The target is a DUF1972 domain-containing protein from Bacilli, and the sequence used here may be just one domain of it. Its binding site is a mostly helical surface with hydrophobic side chains and several lysines.

Target sequence: MNNVFIIGCKGIPANYGGFETFTDNLITRRKSSSIQYYVTCMSNDKKKQEEFNYNGSLCKNIFVPSIGPAKAILYDTKSLKWALEMIDKKSLQHGYVYILGCTIGPLINLFKEKFKNRGFKVLLNPDGHEWKRDKWSYPVKVYLKLSEKSMVKSADVTICDSLSIKAYIENDYSKFNPKTTYIAYGSDIVDPKLNSKSKRVKEYLDICQLVWLTKNTSYENV

Starting design, a 63-residue minibinder: MSKKELLKEIKYNFYGYLDRHPEIKEKFKKFLKDNGFPENLSINVLKLLFLAFMIFEGYFDDD

All structures and binding changes here come from computation, and none has been observed experimentally. Each step mutates the parent, meaning the best design so far.

## Step 1: F56Y

Binder F56, in helix 4, packs against target L107, L110 and F111 and makes a backbone hydrogen bond to K81. Predicted binding by the F56Y variant surpasses that of the parent. Tyrosine keeps those contacts and adds a hydrogen bond to target K114, probably because its hydroxyl reaches the polar rim of this hydrophobic patch. F56Y is carried forward.

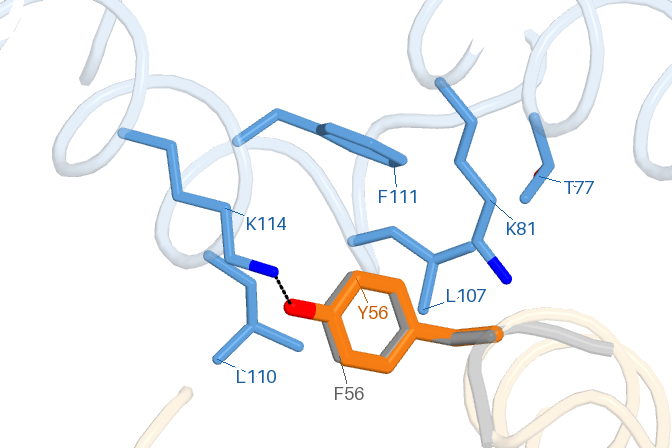
F56Y near target K81, L107, L110, F111 and K114, with the old side chain gray, the new one orange and target residues blue. Only one of the repeated predictions is pictured each time, with dashes for its possible hydrogen bonds; only those that persist from model to model count as bonds in the text.

## Step 2: Y56L

Y56L replaces the ring that spans target L107, L110 and F111 and bonds to K114. The prediction is that it greatly weakens binding. Leucine still touches L107 and L110 but loses F111 and both hydrogen bonds, and binder F31 loses packing too. Leucine seems too short to cover the patch.

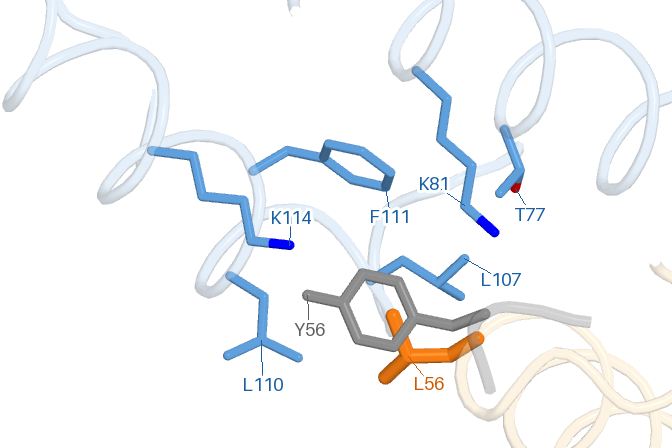
Y56L with target L107, L110, F111 and K114.

## Step 3: Y56W

Y56W puts a larger ring in place of the same tyrosine. For this mutant, modelled target binding is diminished. Tryptophan packs against target L107, L110, F111 and K114, but the hydrogen bonds to K81 and K114 are gone. Extra surface apparently does not make up for them.

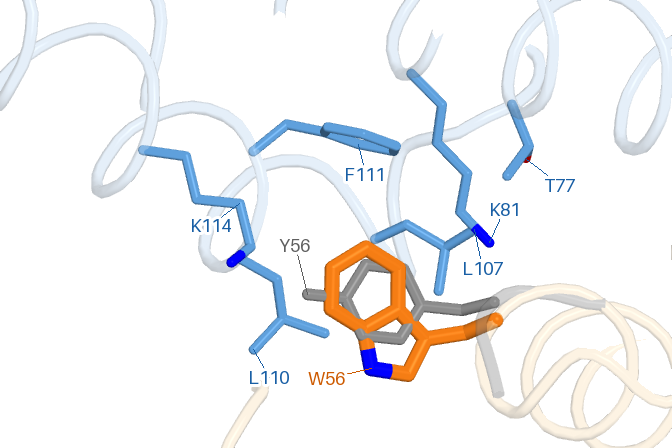
Y56W with target K81, L107, L110, F111 and K114.

## Step 4: N35I

Binder N35, in helix 3, hydrogen-bonds to target N109. Predicted binding by the N35I variant trails far behind the parent's. The variant cannot be placed on the target with confidence, so its contacts are unknown. A branched hydrophobic side chain may suit this partly polar spot poorly.

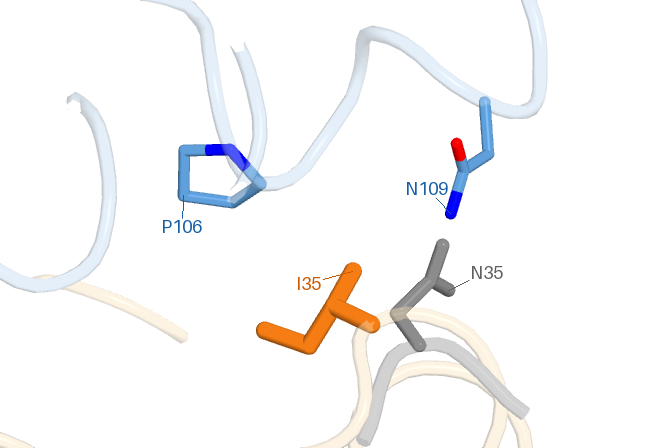
N35I overlaid on the parent's pose, with target P106 and N109.

## Step 5: D61E

Binder loop residue D61 only grazes target K81. D61E is expected to weaken binding. The longer glutamate forms a salt bridge with K81, but binder D62 loses its own with target K78, so the mutation seems to trade one ion pair for another.

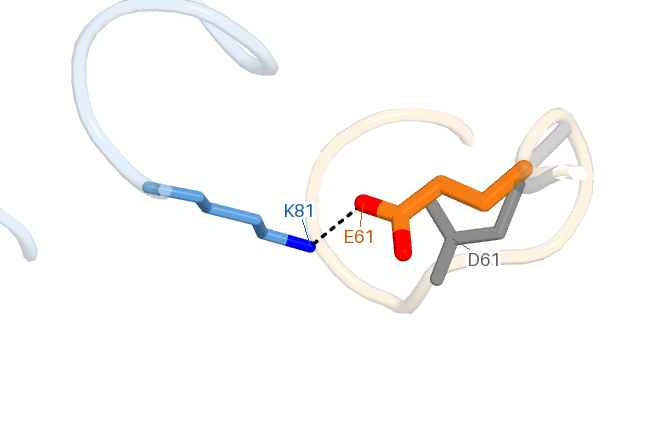
D61E with target K81.

## Step 6: A52L

Binder A52, in helix 4, sits against target I73 and L107. In the A52L mutant, computed binding is sharply diminished. No reliable pose emerges. There is probably too little room for leucine where the helix lies this close to the target.

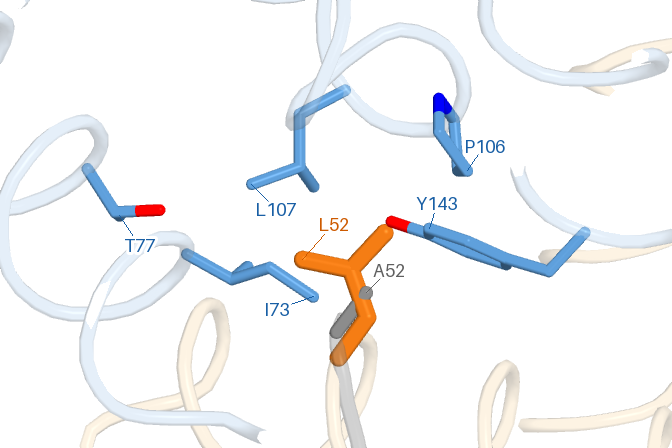
A52L with target I73, P106, L107 and Y143.

## Step 7: N35V and L48F

Binder N35 bonds to target N109, while L48, in helix 4, nestles among target P69, P139, V140 and Y143. Predicted binding by the double variant falls short of the parent's. V35 touches P106 but loses the hydrogen bond, and F48 retains only P69 and Y143. Either mutation could be responsible.

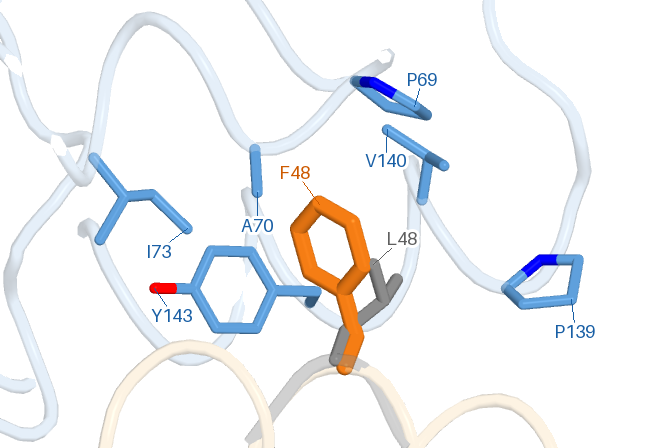
L48F with target P69, P139, V140 and Y143.

## Step 8: I55K

Binder I55, in helix 4, rests on target I73, L74 and T77. The model suggests that I55K severely weakens binding. The variant has no dependable pose, plausibly because burying a charge against this largely nonpolar surface is costly.

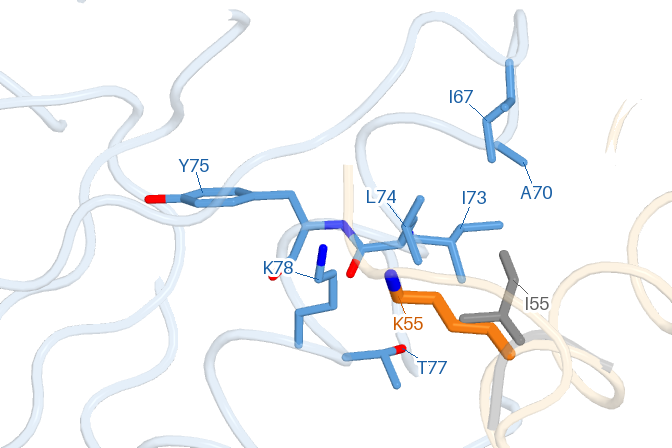
I55K overlaid on the parent's pose, with target I73, L74 and T77.

## Step 9: L7Y and F37Y

Binder L7, in helix 1, touches target I67, and loop residue F37 packs against target P106 and L146. With both mutated, predicted binding is enhanced. Y7 still touches I67, while Y37 keeps its packing and adds hydrogen bonds to target S150 and the L146 backbone. A few contacts elsewhere lapse, including binder N35's bond to N109. The Y37 hydroxyl is a plausible source of the gain, but neither mutation is tested alone. Both are carried forward.

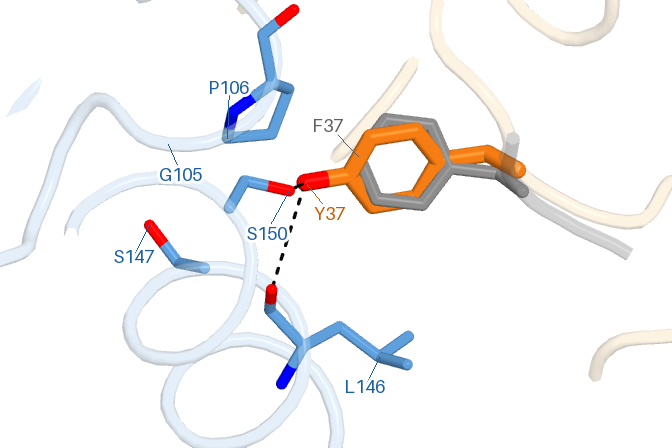
F37Y with target P106, L146 and S150.

## Step 10: L48K

In the new parent, binder L48 contacts target P69, V140 and Y143. Modelled binding by the L48K variant trails the parent's. Lysine hydrogen-bonds to the P69 backbone and keeps Y143 but loses V140. One polar bond probably cannot repay putting a charge in a hydrophobic pocket.

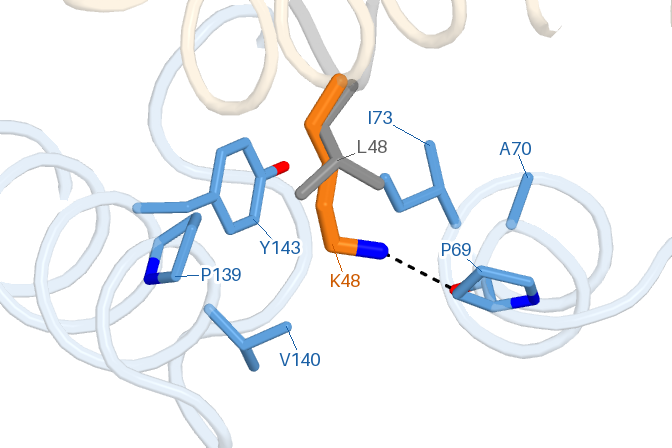
L48K with target P69, V140 and Y143.

## Step 11: Y56F and D61N

In this parent's model, binder Y56 has its hydrophobic packing and backbone bond to target K81, and D61 forms a salt bridge with K81. Together, Y56F and D61N are predicted to weaken binding greatly. F56 keeps the packing but not the bond, and neutral N61 scarcely reaches K81. Losing both links to this lysine may explain the drop, though the two effects cannot be separated.

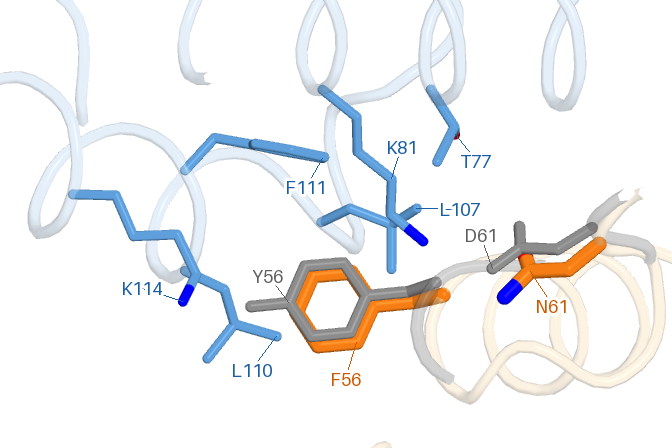
The Y56F, D61N variant at position 56, with target K81, L107, L110 and F111.

## Step 12: L48A

L48A trims the side chain lying among target P69, V140 and Y143. Computed binding for this mutant is much diminished. Alanine reaches only Y143, and binder Y37 loses its bond to the target L146 backbone. The pocket is probably left underfilled.

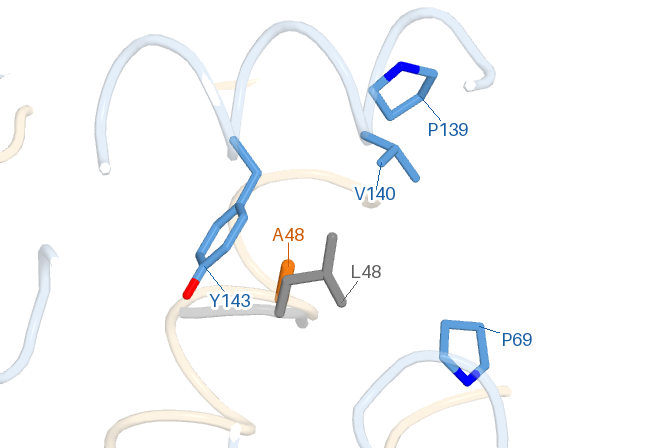
L48A with target P69, V140 and Y143.

## Step 13: N44D

Binder N44, in helix 4, leans on target P139. Predicted binding by the N44D variant resembles the parent's. Aspartate makes the same contact, suggesting that charge matters little here. The parent keeps N44.

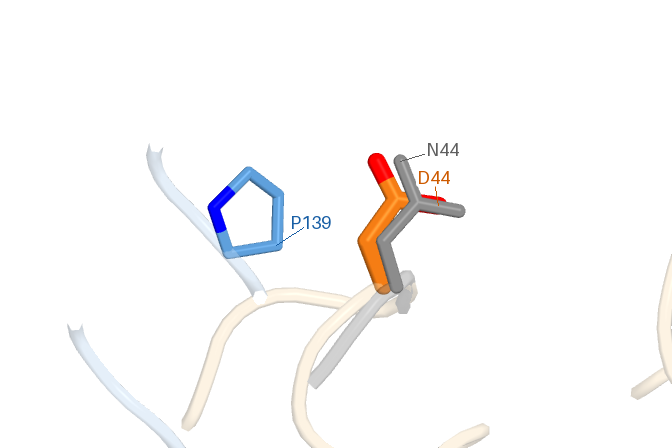
N44D with target P139.

## Step 14: F31L

Binder F31, in helix 3, packs against target P106, L107 and L110. F31L is expected to strengthen binding. Leucine only brushes P106 and L110, but binder N35 now packs on P106 and hydrogen-bonds to its backbone and to target S150. The smaller side chain may let helix 3 settle differently, outweighing the lost packing, which includes binder Y7 on I67 and A52 on L107. F31L is carried forward.

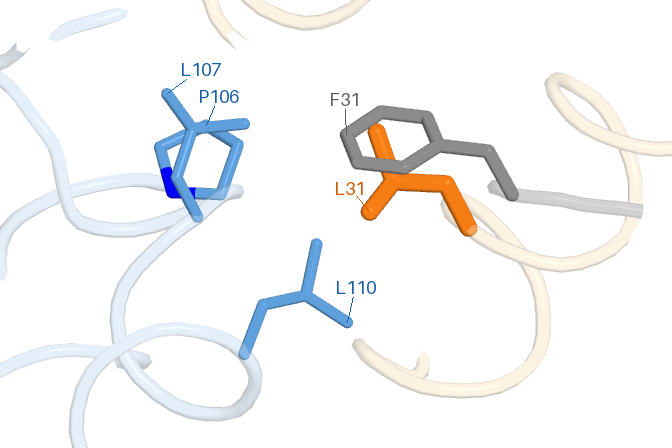
F31L with target P106, L107 and L110.

## Step 15: L48M and Y56M

Binder L48 now touches target P69, P139, V140 and Y143, and Y56 covers its patch with bonds to target K81 and K114. In the double methionine mutant, predicted binding is diminished. M48 loses both proline contacts, and M56 keeps the packing but neither hydrogen bond. Either loss could account for the result.

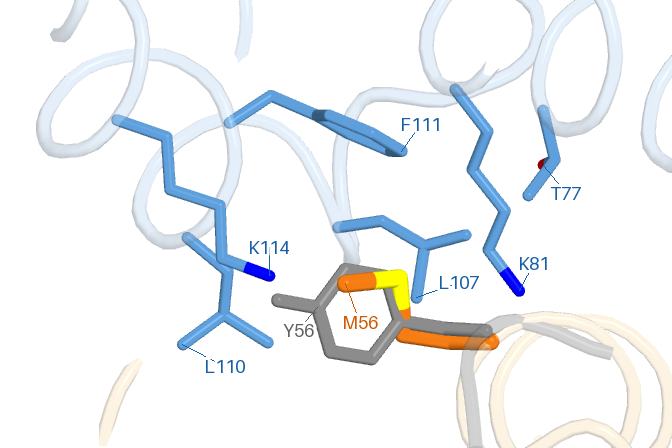
Y56M with target K81, L107, L110, F111 and K114.

## The final design

The best design comes from step 14 and carries L7Y, F31L, F37Y and F56Y. Its modelled interface is confident, and it is predicted to bind far better than the starting design.

Final sequence: MSKKELYKEIKYNFYGYLDRHPEIKEKFKKLLKDNGYPENLSINVLKLLFLAFMIYEGYFDDD

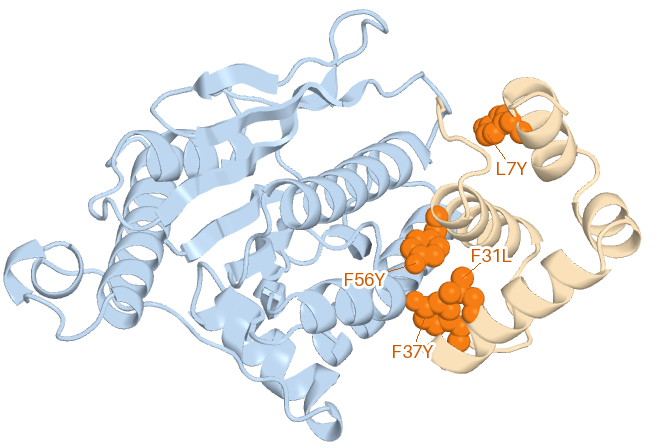
The final complex, with the target pale blue, the binder pale orange and the mutated side chains as orange spheres.

## What this target wants

The predictions favor a hydrophobic face on binder helix 4: leucine at 48 among target P69, P139, V140 and Y143, a small alanine at 52 against I73, and isoleucine at 55 on I73, L74 and T77. Untested V45, L49 and L51 complete this face.

Around it, they favor side chains that both pack and hydrogen-bond. Tyrosine at binder 56 covers target L107, L110 and F111 and reaches K114. Tyrosine at 37, tested only alongside L7Y, and asparagine at 35 engage target P106 and S150. Leucine is preferred to phenylalanine at 31, aspartates at 61 and 62 lie near target K81 and K78, and position 44 accepts asparagine or aspartate.

The predictions argue against lysine at binder 48 or 55, alanine at 48, bulk at 52, isoleucine at 35, glutamate at 61, and any of the tested replacements for Y56.